# Mutating a minibinder against a Mesorhizobium protein

The target was a gluconate 2-dehydrogenase subunit 3 family protein from Mesorhizobium.

Target sequence: MPIVLLSMVGTIGAQAADKFPPFWRKAMTNDPNTNYFLKKYSAPLDDPAATAVRNIMLARVVGAECQSSRLNKAKIKAYRDRTIAPLTPEQLKAAAFDSGIALRGFGYQDLAYLCAGIDYQFGPKGVLIPGAVSTGKGEPKHRYDPSNPYFSLPEFTGD

Starting binder sequence: SIRDQIRQTRFQILLTIHFIFAIEEMIDDAENGTKNPAAAAHRRELLAYFQQALRRSRRKLARLLQ

This is the structural model for those sequences.
């Protein structure tokens, strides 16, 4: 089973809310869609190389587009060096294609939930790429700030 | 709807731009880090493929905005 069908493997068999750090549990408890999107975009793909490309792409997008976030280029380079740099050109092309398929429906709604979930995926103990994305001072304020454009995206507010 | 297609196309453009940035970094690593011109050449072919995909997506967006 590619996860319990819901793509969460870090603590298979545990309650979903208990798998996240405390500040995340509050956000996940109040918005079940955050749990859905974090599970969807954290589940491994069939090909580990495609999983690595997807993780790099997500870190880059979240680091660049979420409010007060910053990509840690050294962490991304180290991850890239151990996961995809050793691939043959054909393996890399296939991984890029499969990661693109996995992200085909990725949009503003998905990004907004991943912005709220930066620490889970990419924080110091992130399950995808530890330390890949840092956030500014007052991280809890930035994660739940009604003026944050990603929490006010038209797709969230029902247009 | 047309509005949904515009939103989807804009986000596909954004994803493609970030993937291009990642490939450019991999090219730099091959040329200036590992000194592997064959890998750099293959990565430049991949770059060209996605640059072409980006151009197609931008033309699609332009048509949707007319």
């Amino acid at each position: 089973m590619p996860i319990v069908l819901l793509s969460m493997v870090g603590t298979i068999g545990a309650q979903a809310a208990d798998k996240f750090p405390p500040f995340w549990r509050k956000a996940m408890t109040n918005d079940p869609n955050t749990n859905y999107f974090l599970k969807k975009y954290s589940a491994p793909l069939d090909d580990p190389a495609a999983t690595a490309v997807r993780n790099i792409m997500l870190a880059r997008v979240v680091g660049a587009e979420c409010q007060s976030s910053r990509l840690n280029k050294a962490k991304i380079k180290a991850y890239r060096d151990r996961t995809i740099a050793p691939l043959t050109p054909e393996q890399l092309k296939a991984a890029a294609f499969d990661s693109g398929i996995a992200l085909r429906g990725f949009g503003y709604q998905d990004l907004a939930y991943l912005c709220a979930g930066i620490d889970y995926q990419f924080g110091p103990k992130g399950v995808l790429i530890p330390g890949a994305v840092s956030t500014g001072k007052g991280e809890p304020k930035h994660r739940y700030d009604p003026s944050n454009p990603y929490f006010s995206l038209p797709e969230f507010t029902g247009d | 709807s047309i509005r949904d297609q515009i939103r989807q196309t804009r986000f596909q453009i954004l994803l493609t731009i970030h993937f291009i940035f990642a490939i450019e970094e991999m090219i730099d690593d091959a040329e200036n880090g590992t000194k592997n011109p064959a890998a750099a050449a293959h990565r430049r072919e991949l770059l060209a493929y996605f640059q072409q995909a980006l151009r197609r997506s931008r033309r699609k967006l332009a048509r949707l905005l007319q």

All structures and outcomes described here were predicted by computation, and none was checked by experiment.

## Trial 1: R43L

Within the binder, the R43L mutation increased predicted affinity for the target. Arg43, on the binder's second helix, had only grazed target Ala85, whereas Leu43 rested against target Leu92. A nonpolar side chain plausibly suited that hydrophobic neighbor.

The binder also shifted, so the benefit may not have been purely local. Its Asp4 and Arg7 reached target Tyr108 and its Gln8 hydrogen-bonded to the backbone of target Phe106, while its Phe19 and Met26 lost some packing. This variant became the current lead.

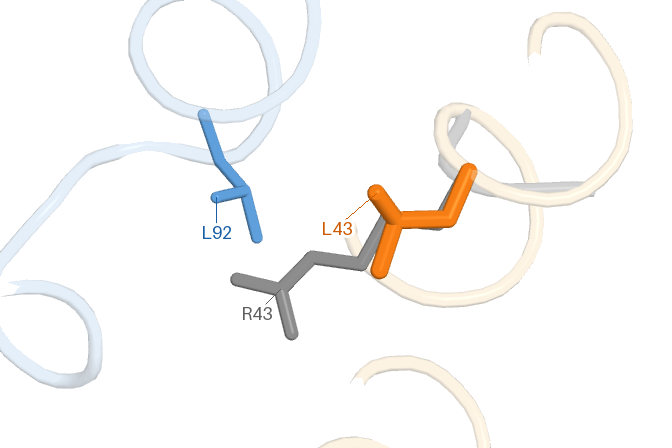
R43L beside target Leu92, with the old binder laid onto the new pose, the old side chain gray, the new one orange and the target blue. Throughout, dashed lines are the polar contacts of just the one model drawn; only those that persist from model to model count as bonds in the text.

## Trial 2: M26F and R58M

Given M26F and R58M, the variant was expected to roughly equal the current lead in binding. On the first helix, Phe26 settled against target Val53, Ile56 and Arg80, where methionine had made only glancing contacts. On the second, Met58 lost the arginine's faint contact with target Phe156. The added aromatic packing brought no evident net benefit, and neither mutation was kept.

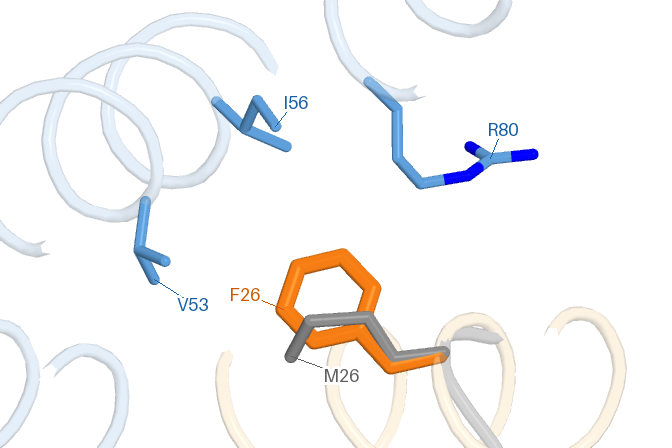
M26F with target Val53, Ile56 and Arg80, the old binder superimposed on the new pose.

## Trial 3: F21E and L46P

The F21E and L46P variant was predicted to bind far more tightly than the current lead. Binder Phe21, on the first helix, had barely reached target Arg60, but the negatively charged Glu21 formed a salt bridge with it. On the second helix, Pro46 kept the leucine's contacts with target Ala96 and Phe97 and added Lys93. Binder Phe19 and Met26 also gained packing against target Val53.

Charge pairing offered a likely explanation, although proline's compact ring may have helped despite its tendency to disturb helices. Their contributions could not be separated, and both mutations were carried forward.

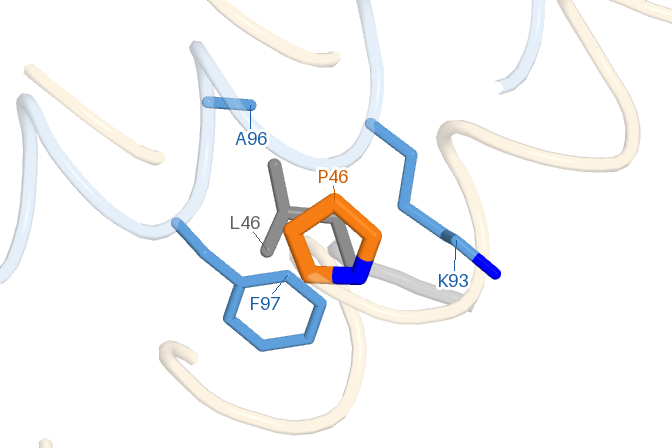
L46P with target Lys93, Ala96 and Phe97.

## Trial 4: T16V and P46Y

With the current lead as the baseline, T16V and P46Y lowered predicted affinity. Valine lacks threonine's hydroxyl, and binder position 16, on the first helix, lost its hydrogen bond to target Arg104. Binder Tyr46 kept contact with target Ala96 but left Lys93 and Phe97 for Met57.

The binder shifted, losing contacts with target Phe106 and Tyr108. The missing hydrogen bond, the bulky tyrosine or both could have been responsible, and the pair was dropped.

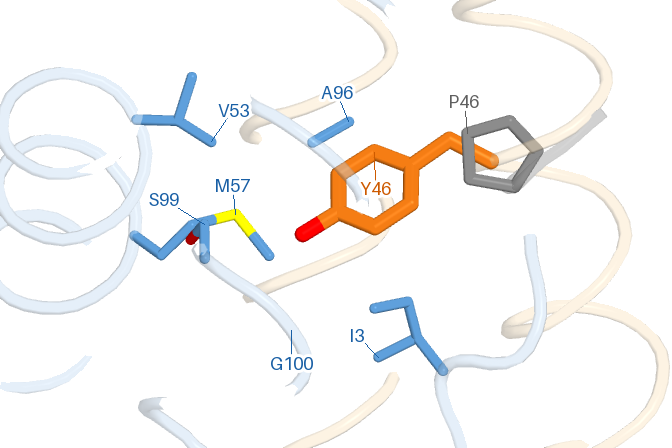
P46Y with target Ile3, Val53, Met57, Ala96, Ser99 and Gly100, the old binder overlaid on the new pose.

## Trial 5: A22D and F50T

A22D with F50T, set against the current lead, came out about equivalent in predicted binding. On the first helix, Asp22 lay against target Arg60 and formed a salt bridge with Arg80. On the second, the small Thr50 gave up the phenylalanine's packing on target Phe97, Gly100 and Arg104. A gain and a loss may have cancelled, and the current lead stood.

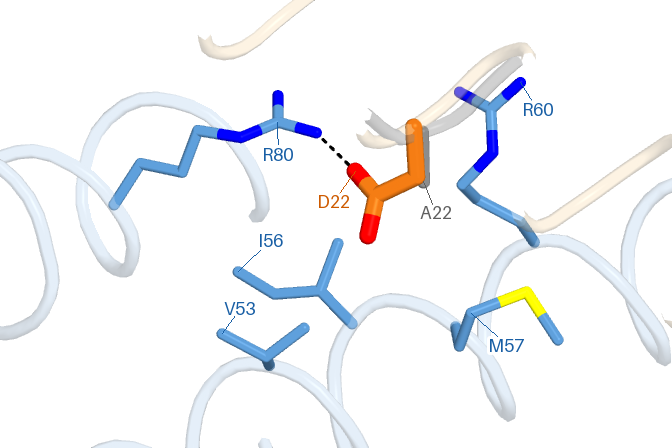
A22D with target Val53, Ile56, Met57, Arg60 and Arg80.

## Trial 6: R10I and H18F

In the predictions, R10I and H18F appeared to compromise binding. Both lay on the first helix. Ile10 reached target Phe151 and Leu153, where arginine had found no lasting partner. Binder His18 had touched target Val61 and hydrogen-bonded to Glu65, whereas Phe18 simply leaned on target Ala64 and Glu65.

Replacing a carboxylate's hydrogen-bond partner with a nonpolar ring was a plausible cost, though H18F was not tried alone. Neither mutation was retained.

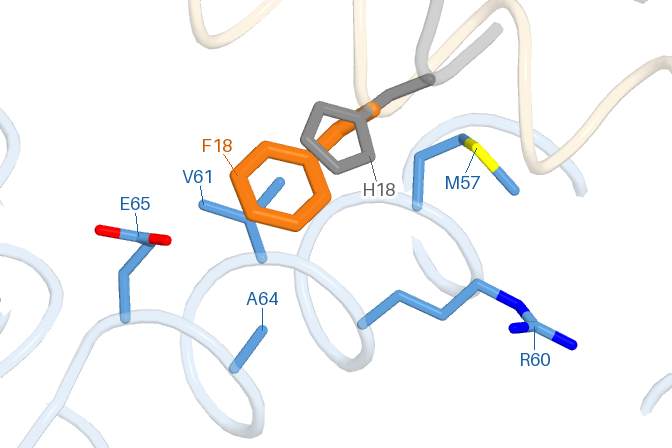
H18F with target Met57, Arg60, Val61, Ala64 and Glu65.

## Trial 7: L14P

Within the binder's first helix, L14P did not appreciably alter predicted affinity. Proline touched target Glu65, as leucine had. Elsewhere, binder Phe19 exchanged target Val53 and Ala96 for Leu103 and Arg104. Proline usually strains the middle of a helix, and the contacts did not explain why it was tolerated here. The current lead kept Leu14.

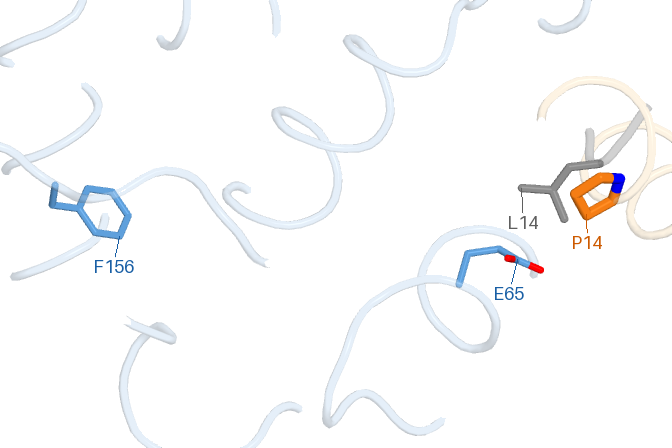
L14P with target Glu65 and Phe156.

## Trial 8: I6Y and Y49H

Given I6Y and Y49H, the variant was expected to match the current lead in binding. Position 6, on the first helix, made no persistent contact with either side chain. On the second helix, His49 lay against target Phe97 just as tyrosine had, suggesting that either ring could serve. Both mutations were set aside.

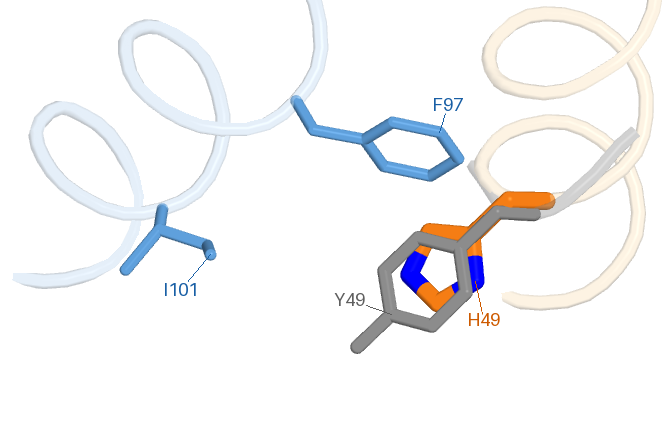
Y49H with target Phe97 and Ile101.

## Trial 9: F19Y and E45A

The F19Y and E45A variant was predicted to bind about as well as the current lead. On the first helix, Tyr19 held on to target Met57 and gained Leu103, but lost Val53, Ala96, Ser99 and Gly100. On the second, Ala45 still touched target Phe97 but could not reproduce the glutamate's salt bridge to Lys93.

The pose shifted, and binder Leu15 met target Phe106, perhaps offsetting some losses. The pair was not adopted.

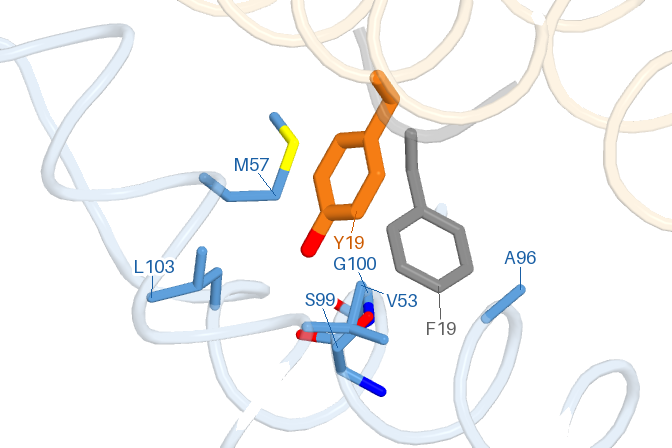
F19Y with target Val53, Met57, Ala96, Ser99, Gly100 and Leu103.

## Trial 10: F19V and E25D

Relative to the current lead, F19V and E25D raised predicted affinity. The binder's smaller Val19 fitted against target Met57, Gly100 and Leu103. Farther along the first helix, Asp25 kept the glutamate's salt bridge to target Arg60 but lost the one to Arg80.

Binder Leu15, Thr16 and Ile23 gained packing on target Leu103, Arg104 and Ala96, respectively. Shorter side chains may have let the helix seat more snugly, though neither mutation could be credited alone. Both entered the current lead.

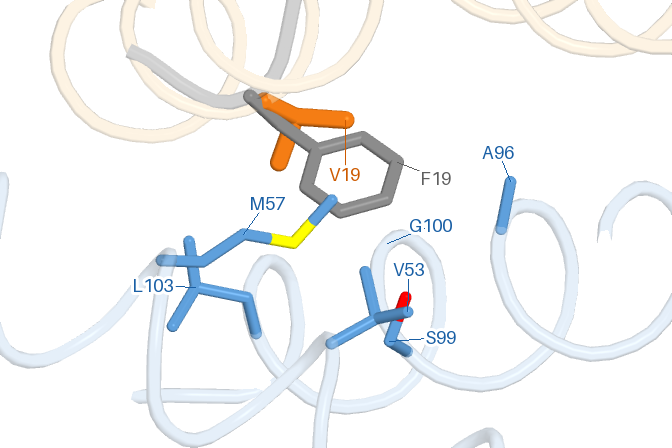
F19V with target Val53, Met57, Ala96, Ser99, Gly100 and Leu103.

## Trial 11: L15M and T16E

L15M with T16E, compared with the current lead, gave equivalent modelled binding. Binder Met15 kept the leucine's contacts with target Val61 and Leu103 and added Phe106. Binder Glu16 replaced a hydrogen bond to target Arg104 with a salt bridge. However, the pose moved and binder Ser57 lost its own hydrogen bond to that arginine, possibly evening the balance. Neither mutation was kept.

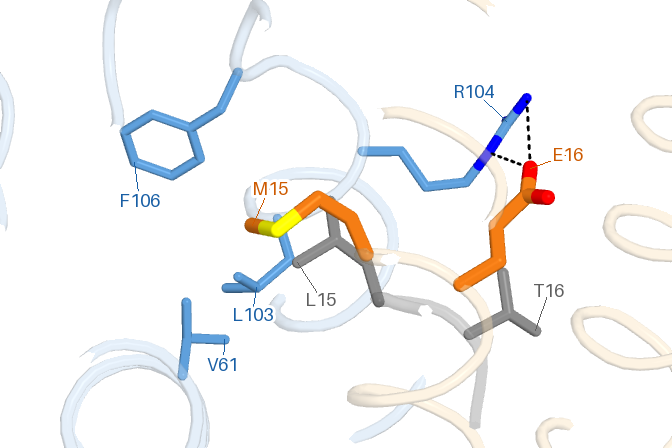
L15M and T16E with target Val61, Leu103, Arg104 and Phe106.

## Trial 12: D4A and L61E

By computation, D4A and L61E appeared neutral for binding. Near the start of the first helix, Ala4 lost the aspartate's hydrogen bond to target Tyr108, suggesting that this bond was dispensable. Binder position 61, on the second helix, had no stable target contact before or after. The current lead was unchanged.

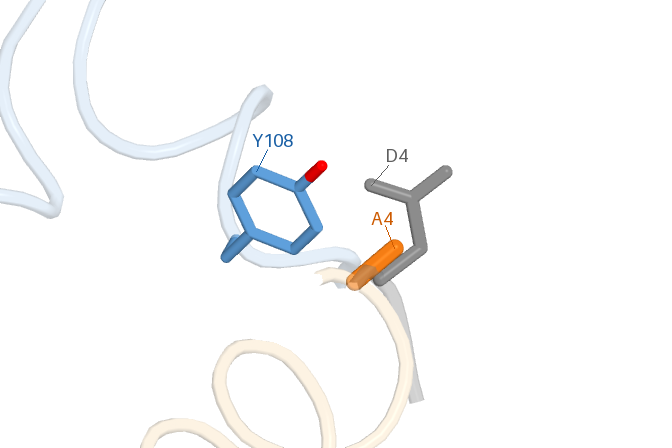
D4A with target Tyr108.

## Trial 13: Q8D and L14R

Within the binder, Q8D and L14R left predicted affinity essentially unaltered. Gln8, on the first helix, had hydrogen-bonded to the target backbone at Phe106 and Tyr108, while the shorter Asp8 only brushed Tyr108. Binder Arg14 added a salt bridge to target Glu65, which may have compensated for the reduced contact. The pair went no further.

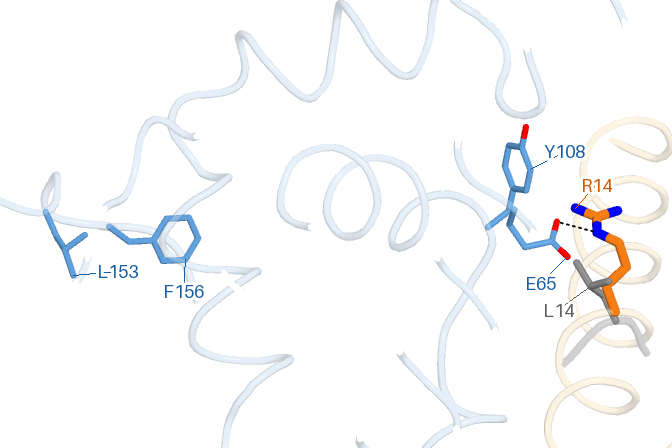
L14R with target Glu65, Tyr108, Leu153 and Phe156.

## Trial 14: D4M and P46A

With D4M and P46A, the variant was expected to bind on a par with the current lead. Binder Met4 lost contact with target Tyr108, and binder Ala46 retained target Phe97 but not Lys93 or Ala96. Proline therefore seemed replaceable by another small residue, although neither mutation was taken up.

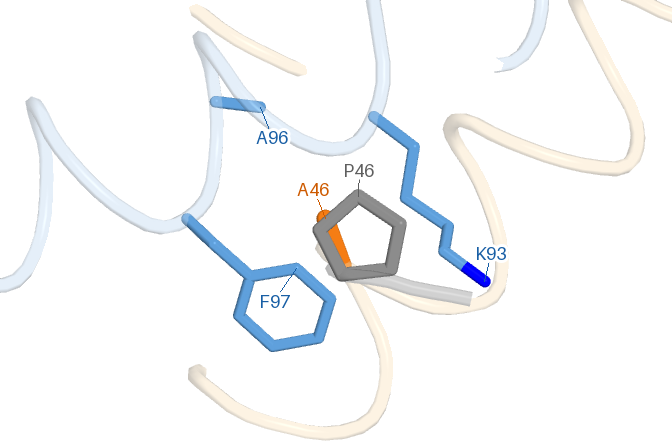
P46A with target Lys93, Ala96 and Phe97.

## Trial 15: D25M and R58L

The D25M and R58L variant was predicted to bind about as tightly as the current lead. Binder Met25 traded the salt bridge with target Arg60 for packing on Arg80, while binder position 58 stayed off the interface. Binder Asp29 also no longer sat near target Asp81, and relief of that repulsion may have offset the lost bridge. The current lead stayed in place.

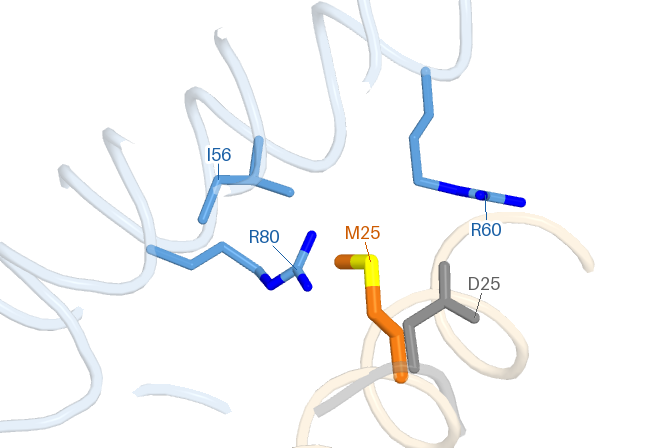
D25M with target Ile56, Arg60 and Arg80.

## Trial 16: D4Y and Q12D

Taking the current lead as the reference, D4Y and Q12D kept predicted affinity at baseline. Binder Tyr4 lay against target Tyr108 in place of the hydrogen bond. Asp12, also on the first helix, only skimmed target Arg104 and Phe106, where glutamine had packed against the arginine. Opposite charges did not yield a salt bridge here, and the pair was not retained.

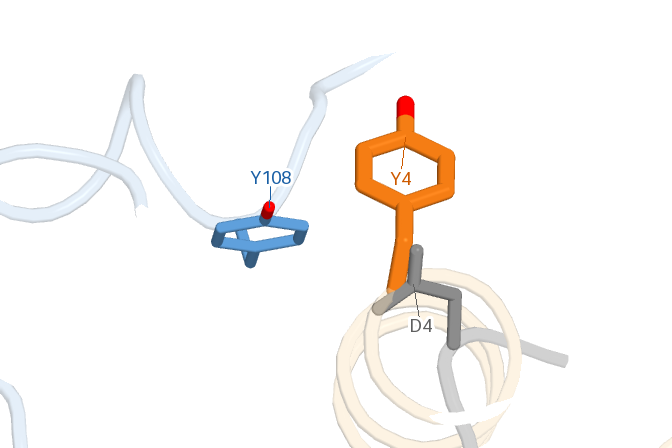
D4Y with target Tyr108.

## Trial 17: L14V

L14V versus the current lead was a near tie in predicted binding. Binder Val14 remained against target Glu65 and also met Tyr150, while binder Ser57 lost its hydrogen bond to target Arg104. Together with the proline and arginine variants, this suggested that position 14 was permissive. Leucine was kept.

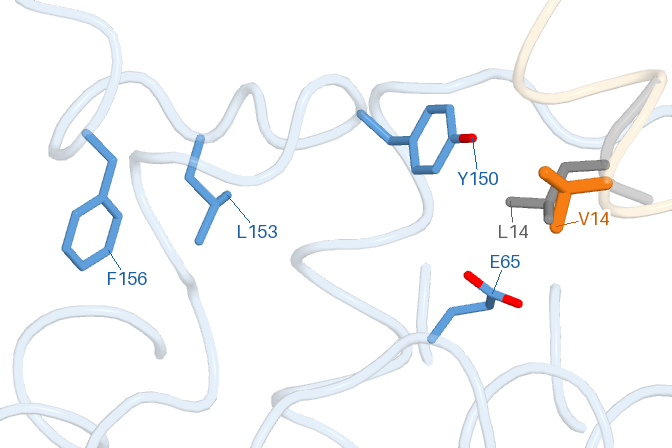
L14V with target Glu65, Tyr150, Leu153 and Phe156.

## Trial 18: D29L and F50N

As modelled, D29L and F50N appeared to have no net effect on binding. Leu29, late in the first helix, removed a negative charge near target Asp81 and rested on Arg80 and Ala85. Binder Asn50 hydrogen-bonded to target Arg104 but surrendered the ring's broad packing, and binder Thr16 and Ser57 lost their hydrogen bonds to that arginine. These effects may have cancelled, and neither mutation was carried forward.

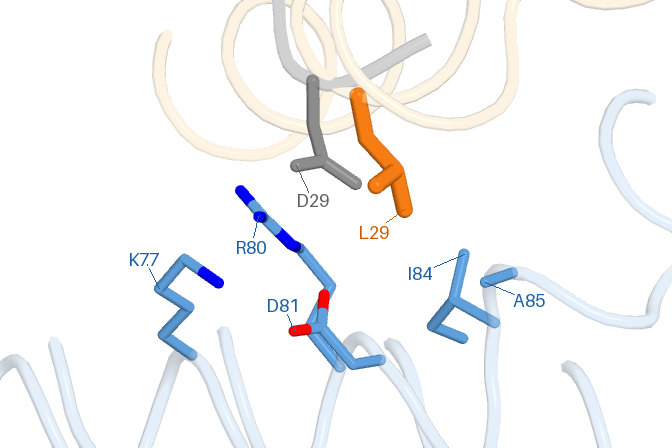
D29L with target Lys77, Arg80, Asp81, Ile84 and Ala85.

## The best design and what the target favored

The best design was the variant from trial 10, carrying F19V, F21E, E25D, R43L and L46P. It ranked far above the start in predicted binding, and its interface was modelled with confidence.

Final binder sequence: SIRDQIRQTRFQILLTIHVIEAIEDMIDDAENGTKNPAAAAHLREPLAYFQQALRRSRRKLARLLQ

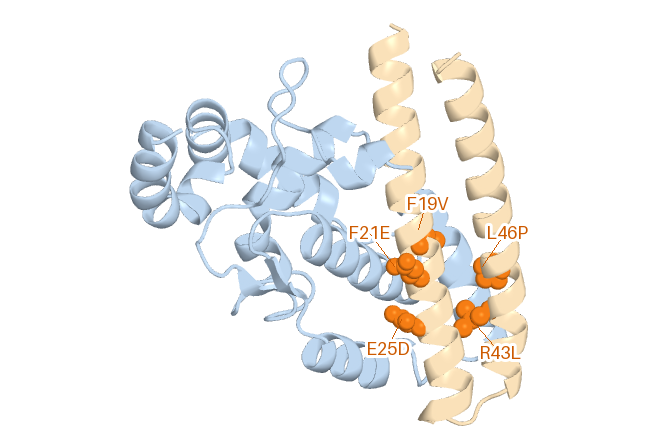
The whole final complex, with the target pale blue, the binder pale orange and the side chains that differ from the start shown as orange spheres.

Along the binder's first helix, the predictions favored a nonpolar face flanked by polar partners. Binder Phe11, never varied, sat among target Phe106, Tyr108, Leu111, Phe151 and Phe156. Binder Leu15 and a compact Val19 covered the patch around target Met57, Val61 and Leu103. Beside them, the favored designs offered an acid at position 21 to target Arg60, and hydrogen-bonding side chains at 16 and 18 to target Arg104 and Glu65. A second acid at binder position 25 seemed optional.

On the second helix, the predictions favored leucine at 43 against target Leu92, the only improvement traced to a single mutation, and a small residue at 46 beside target Ala96 and Phe97. Rings at binder positions 49 and 50 also covered target Phe97, though Phe50 could be replaced when contacts were added elsewhere. Binder positions 4, 14 and 58 tolerated varied chemistry.

The predictions argued against a bulky residue at binder position 46 combined with a nonpolar one at 16, and against nonpolar replacements at 10 and 18 together. Both pairs removed a hydrogen bond to a charged target residue, so preserving those partners looked the safer choice.